Student: What surface of the target does this binder cover?

Tutor: The target is a bacterial PQQ-dependent sugar dehydrogenase, possibly just one domain of it. The binder covers a stretch of beta sheet and nearby loops, pairing a strand with the sheet's edge and laying helices across its face. All structures and outcomes here are computed rather than measured, so real binding may differ.

Student: Here is the target: MELRPPQPAGLAFDSQGRLWEQEFGNSVMDETNLIQKGGNYGWPNCEGTVSQGGSGCATAGYIAPKQTYSTADGSCSGIAVVRDVLYVACARGTRLYREVISGTSLTNVQQFFVGTYGRLRTVEPTPDGNLWLTTTNQGDKDSIPNNSNERIFRVVLGQ

And the starting minibinder: QRDLYIEFDYYSGGSAEKVDRIMDLIRRIARKEDDDVEEAIEELKEIFEEDGNPEHAEALMKYLQ

Structure prediction before any mutation:
Amino acid sequence: MELRPPQPAGLAFDSQGRLWEQEFGNSVMDETNLIQKGGNYGWPNCEGTVSQGGSGCATAGYIAPKQTYSTADGSCSGIAVVRDVLYVACARGTRLYREVISGTSLTNVQQFFVGTYGRLRTVEPTPDGNLWLTTTNQGDKDSIPNNSNERIFRVVLGQ
Amino acid sequence: QRDLYIEFDYYSGGSAEKVDRIMDLIRRIARKEDDDVEEAIEELKEIFEEDGNPEHAEALMKYLQ
């Protein structure tokens, strides 16, 4: 049995064919999940690692997210995987996360471009193993002083 | 860890719609599964020519190879 899906924002496959999913949280945090067929991720009783009702995140059979992002540092929809490194682009958080995939876990979490280009939305692999990265500063005029700054970047990754 | 470096930086003139359109064309070209890949390439070139930046189309085509 599957609960109704939350609002998924992005998908990416790793080198082993595992599907990583980026989701918007409703009120508490955003999540990166490793998707298992028929898996139950606990919404709405569990959001991220924070219980929201019932037995919450302690409910038997709930699959925990592999990474969570606070609402202040989040609103993260863009996700890409390149050479088993996962990248997550965050609008409200104005940053790009880099997280190393190790088996089914995420390690070495780092942040880049924090505040530099404003709200980030799309991150996708290029054919040569780098990234496309876009901003989304327009349309939310209440929160971004440079709302007209809509850009497409090619980001070069180290080897 | 390694630093991230920006090699290409395109300013859309404040148009989120143009950003979305260009990214859609990039995806279509990169997948090479679309019967109209050549058409997507031509539309991408037209967008950058209209912006006065035809060199950006050339740069993108190199990155998509």

Can you tell me how binding shifts, if at all, with Y10F?

Tutor: It isn't predicted to shift. On the binder's strand, F10 keeps the backbone hydrogen bond to target I152, while its ring trades that residue for target W132 and R154. The hydroxyl seems dispensable. The starting design remains our template, the best so far, on which each variant is built.

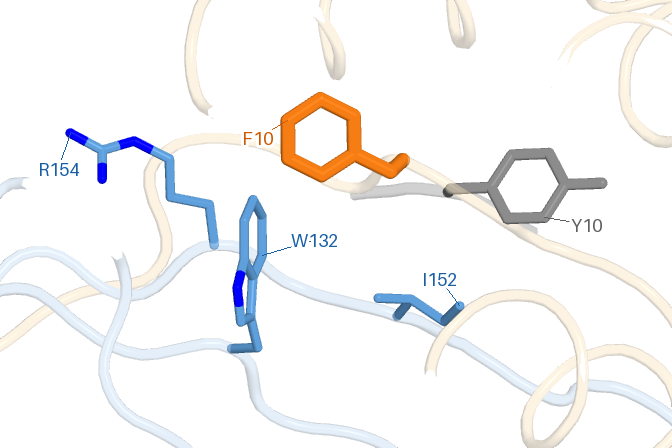
Y10F, with the old side chain gray, the new one orange, and target W132, I152 and R154 blue. In every panel, a dashed line is a polar contact in that particular model; a bond that most other predictions lack is treated as absent in the text.

Student: Would E7Y+Y11M+Q65M be a step backward?

Tutor: Yes, predicted binding worsens. On the strand, Y7 loses glutamate's salt bridge to target R154, and M11 loses tyrosine's hydrogen bond to target S148. Binder position 65 has no stable contact either way. The lost polar interactions may explain the drop, but no mutation is isolated.

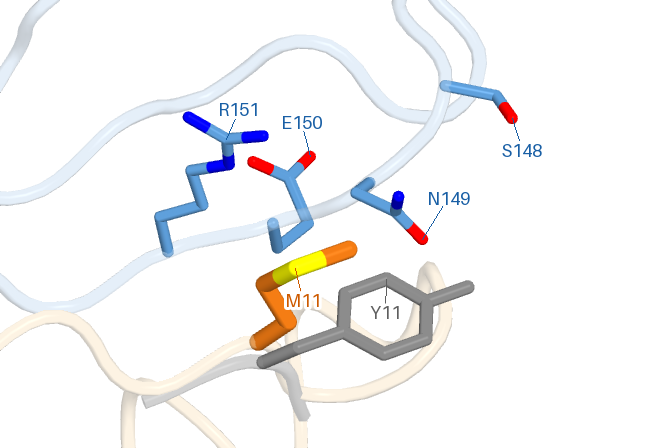
Y11M beside target S148, N149 and R151.

Student: How does V19A change affinity?

Tutor: The prediction leaves it about unchanged. In the binder's first helix, V19 touches target T134, E150 and I152, whereas alanine reaches only I152. The extra bulk apparently adds little, and the template stays.

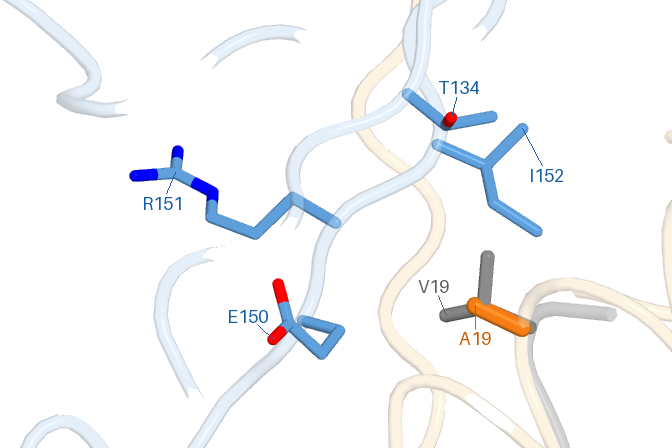
V19A near target T134, E150 and I152.

Student: Does binding shift with D3S?

Tutor: No shift is expected. D3, in the binder's opening loop, only grazes the target. Serine adds a backbone hydrogen bond to target G158, with no evident benefit.

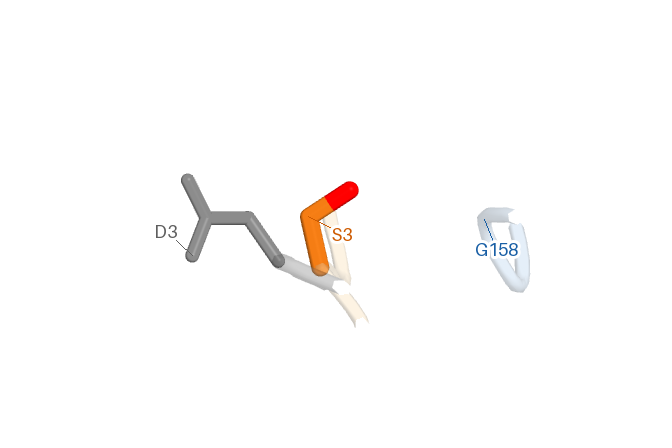
D3S beside target G158.

Student: Would R2W+I6D+V19M set the binder back?

Tutor: Yes, modelled binding is far worse. Binder I6 nestles against target F113, Y117 and F153, and aspartate gives up those contacts. The strand also loses backbone bonds to target R154 and E150. W2 now leans on target R98 and Q110, while M19 keeps valine's partners. A charge facing an aromatic patch is my main suspect, although the mutations come together.

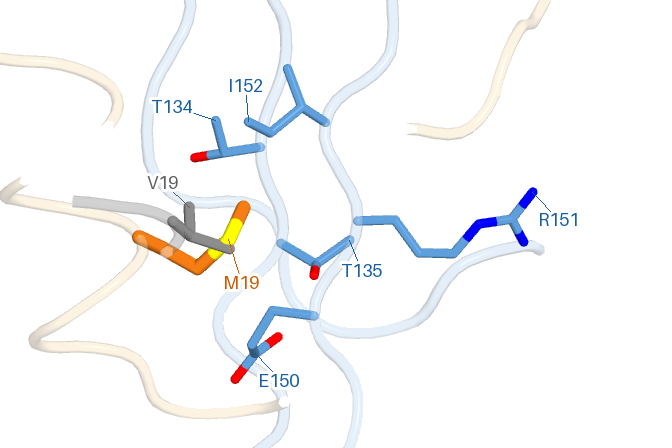
V19M among target T134, E150 and I152.

Student: What does A30E do to affinity?

Tutor: It raises predicted affinity. A30, in the first helix, hardly reaches target P127. The longer glutamate lies against target P127 and W132 and hydrogen bonds to the tryptophan. Its reach and ability to accept a hydrogen bond probably suit this spot. This variant becomes the template.

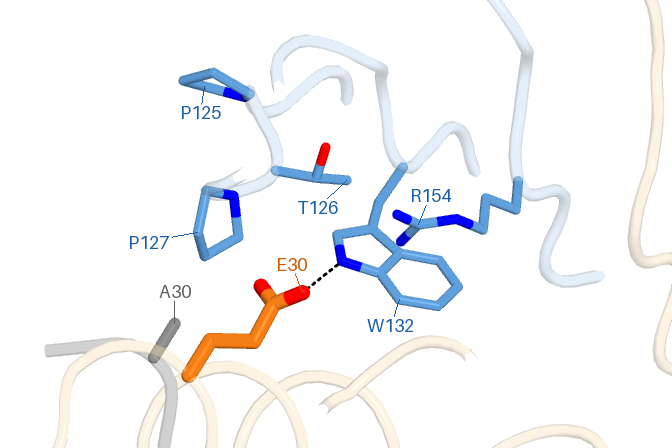
A30E with target P127, W132 and R154.

Student: Which way, if any, does Y11M alone move binding?

Tutor: Neither way, by the prediction. Methionine rests on target N149 and R151 just as tyrosine does, so an aromatic ring seems unnecessary here.

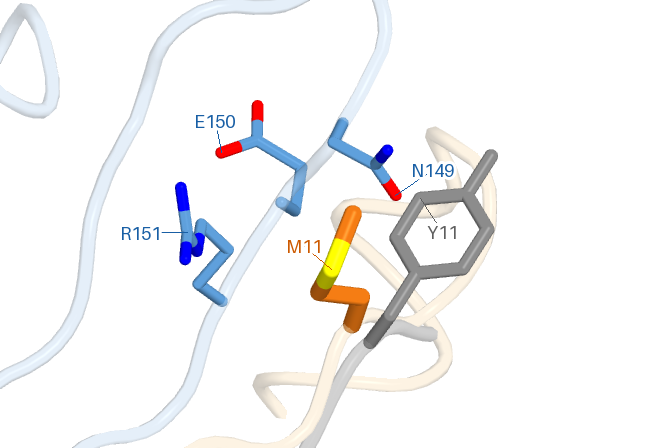
Y11M next to target N149 and R151.

Student: Is S12A a step backward?

Tutor: It is more like standing still in the model. This strand residue loses its side-chain hydrogen bond to target E150 but keeps its backbone pairing there. Binder G13 gains a backbone bond to the same residue, which may compensate. The template keeps serine.

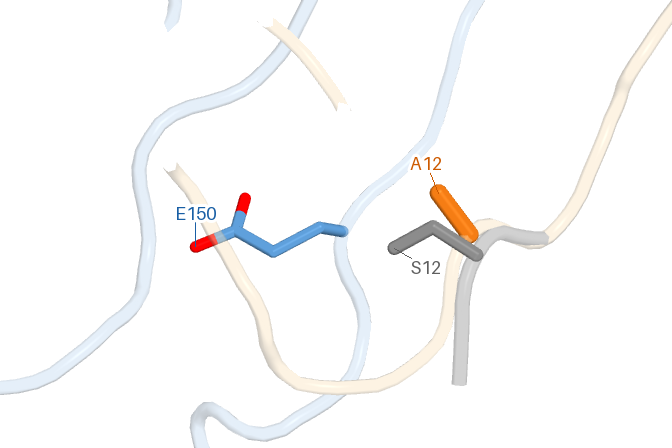
S12A beside target E150.

Student: How does Q1W+E7P+D20P affect affinity?

Tutor: It is expected to lower it. The binder loses salt bridges from E7 to target R154 and from D20 to target R121. P7 also loses its backbone bond and contacts the target's aromatic patch instead, while W1 meets target R98. Proline lacks an amide hydrogen and often disrupts strands and helices, so both lost charges and backbone strain could contribute.

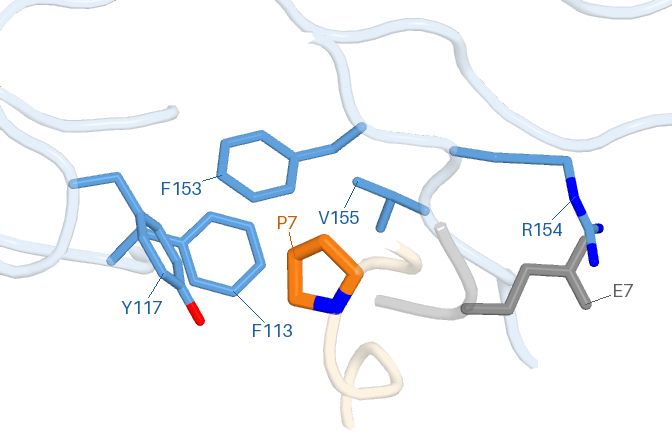
E7P, with the old binder laid onto the new pose, near target F113, Y117, F153 and R154.

Student: How does binding shift with L4A?

Tutor: The computed shift is downward. From the opening loop, L4 spans target F112, F113 and V155, but alanine retains only F112. This hydrophobic surface seems to need a larger side chain to cover it.

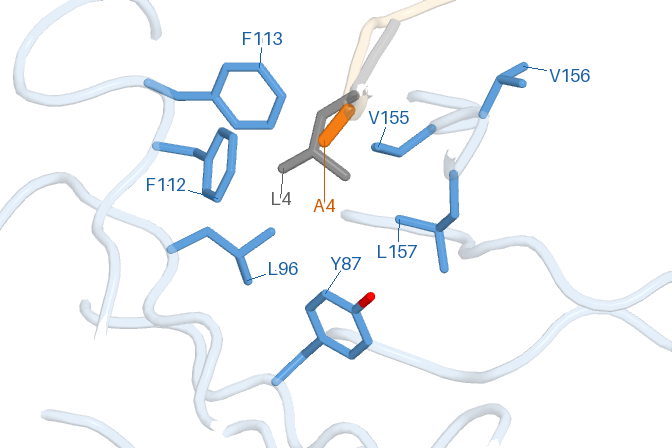
L4A with target F112, F113 and V155.

Student: Would Q1D+D3G+Y10F lose ground?

Tutor: Yes, predicted binding weakens. D1 only brushes the target, G3 gains a backbone bond to target G158, and F10 keeps its contacts with target I152. Binder E7 no longer lies against target R154, but the contacts don't clearly explain the decline.

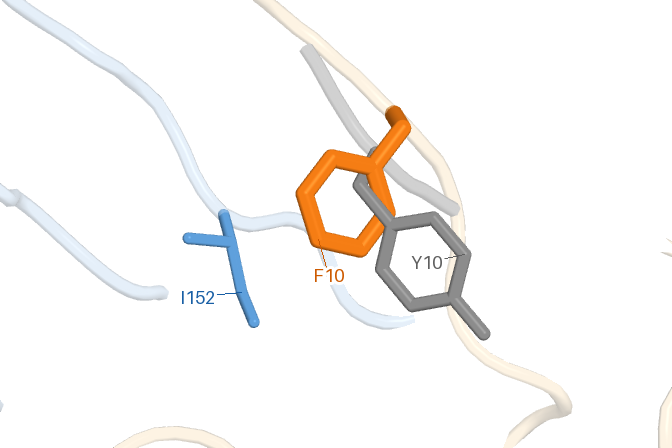
Y10F beside target I152.

Student: How does Y63Q change affinity?

Tutor: Modelled affinity stays about level. From the binder's third helix, either side chain rests against target R154, suggesting that this contact doesn't require a ring.

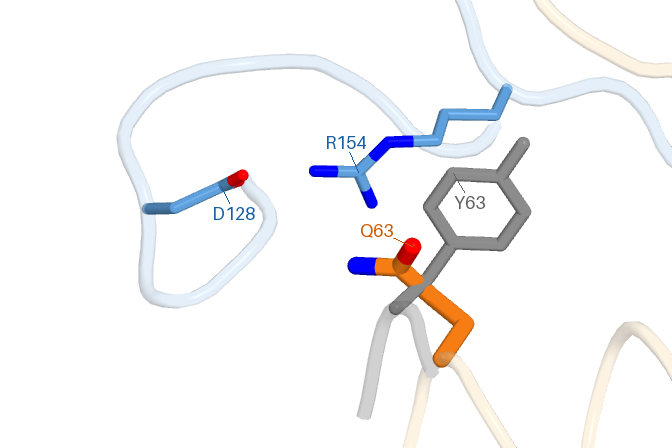
Y63Q near target D128 and R154.

Student: Does D9P+Y11T+E30Q shift binding?

Tutor: Yes, downward in the prediction. P9 loses aspartate's salt bridge to target R151, and T11 no longer reaches that arginine. Q30 still touches target P127 and hydrogen bonds to W132. I would suspect the strand mutations, including another proline, though their separate effects are unknown.

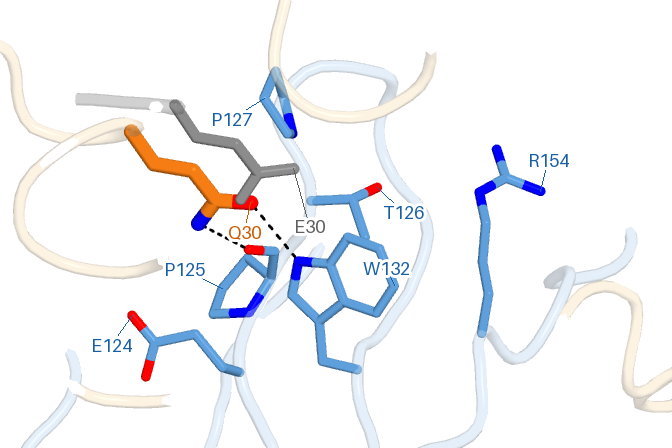
E30Q with target P125, P127 and W132.

Student: Would D3E be a setback?

Tutor: No, expected binding holds steady. Neither acid makes a lasting target contact from this loop position, so the extra length seems to have nothing to act on.

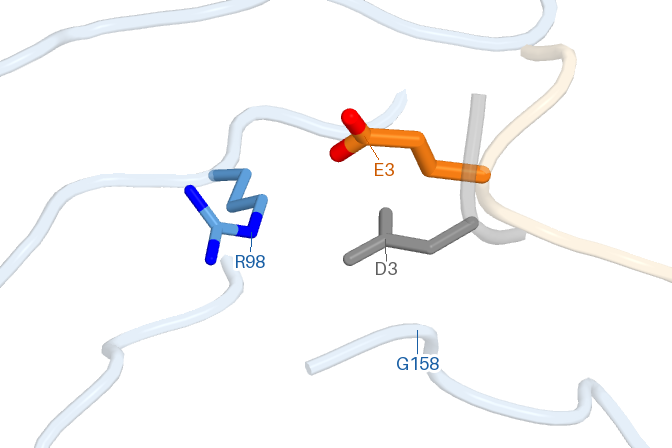
D3E with target R98 and G158.

Student: What happens to affinity with S12A+A16L+D36Q?

Tutor: It is predicted to rise. In the first helix, L16 keeps alanine's contact with target E150 and extends to T136. A12 again loses its hydroxyl bond while binder G13 pairs with target E150. Position 36, in the second helix, has no stable contact before or after. Since S12A alone is neutral, leucine's added coverage is a plausible cause, but it isn't isolated. All three mutations enter the template.

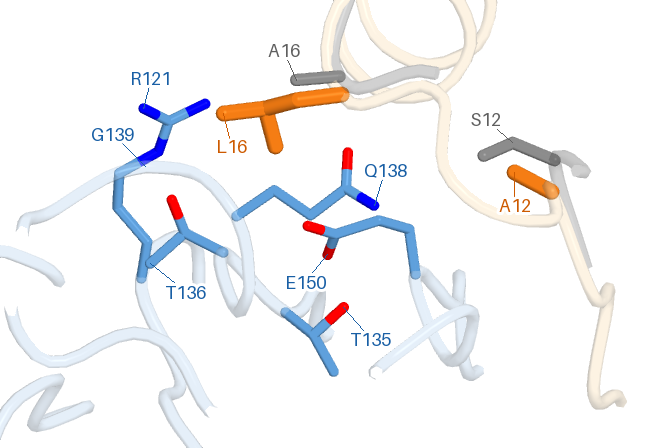
A16L and S12A near target T136 and E150.

Student: Is there any shift with L16I?

Tutor: Essentially none is computed. Isoleucine keeps target T136 and E150 and adds the loop residues Q138 and G139. Touching more of the target doesn't necessarily improve a design, and leucine stays.

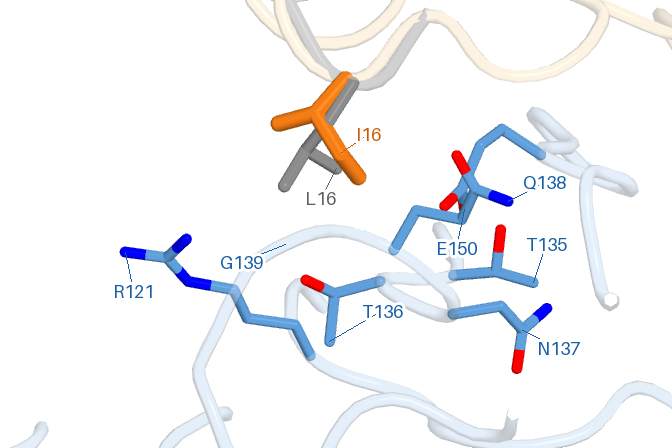
L16I among target T136, Q138, G139 and E150.

Student: Would F8I be a step backward?

Tutor: No, predicted binding stays where it is. I8 preserves both the backbone bond and the side-chain contact with target R154. Isoleucine generally suits strands, which may be why it is tolerated.

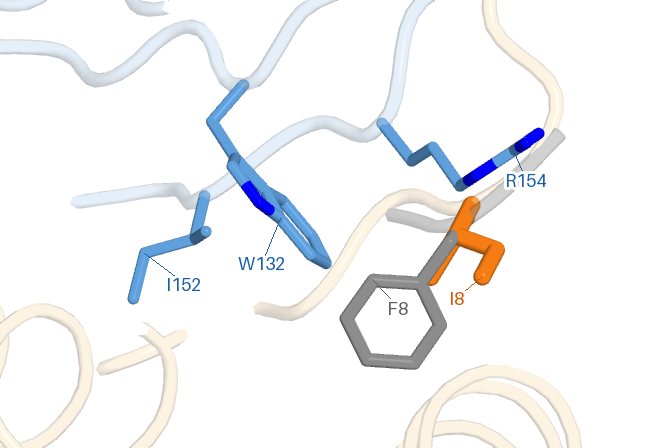
F8I near target W132, I152 and R154.

Student: Which design comes out best overall?

Tutor: The predictions favor the starting design with S12A+A16L+A30E+D36Q: QRDLYIEFDYYAGGSLEKVDRIMDLIRRIERKEDDQVEEAIEELKEIFEEDGNPEHAEALMKYLQ

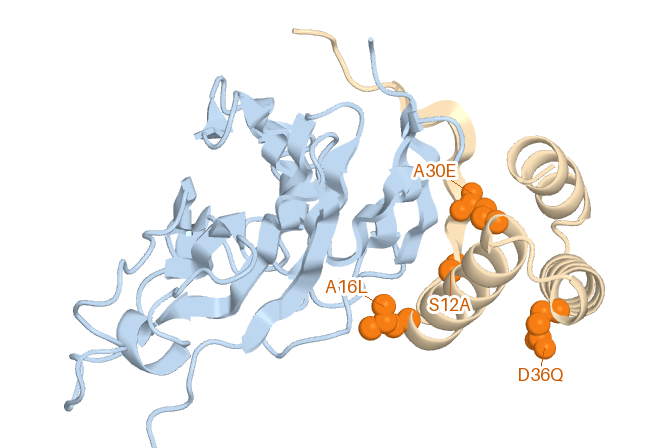
The final complex, with the target pale blue, the binder pale orange, and side chains that differ from the start as orange spheres.

Student: So what does this target want from a binder?

Tutor: The predictions favor a strand, binder positions 5 to 13, whose backbone pairs with target E150, I152, R154 and V156. They favor a sizeable hydrophobic side chain at position 4 against target F112, F113 and V155, and probably another at 6 against the aromatic patch. Acids at 7, 9 and 20 match target R154, R151 and R121, although the evidence for them comes only from combined mutations.

On the sheet's face, binder M23, I26, L60 and L64 cover target W132, and binder R27 pairs with target E124, but none of these is varied. Glutamate is favored over alanine at 30, where it hydrogen bonds to target W132 and, in the final design, forms a salt bridge with R154. Leucine or isoleucine at 16 appears to suit the surface by target T136.

Binder positions 3, 8, 10, 11, 12, 19 and 63 tolerate the single mutations tried. The predictions argue against shrinking L4 and, less directly, against a charge at 6, losing those salt bridges, or putting proline in the pairing strand or first helix.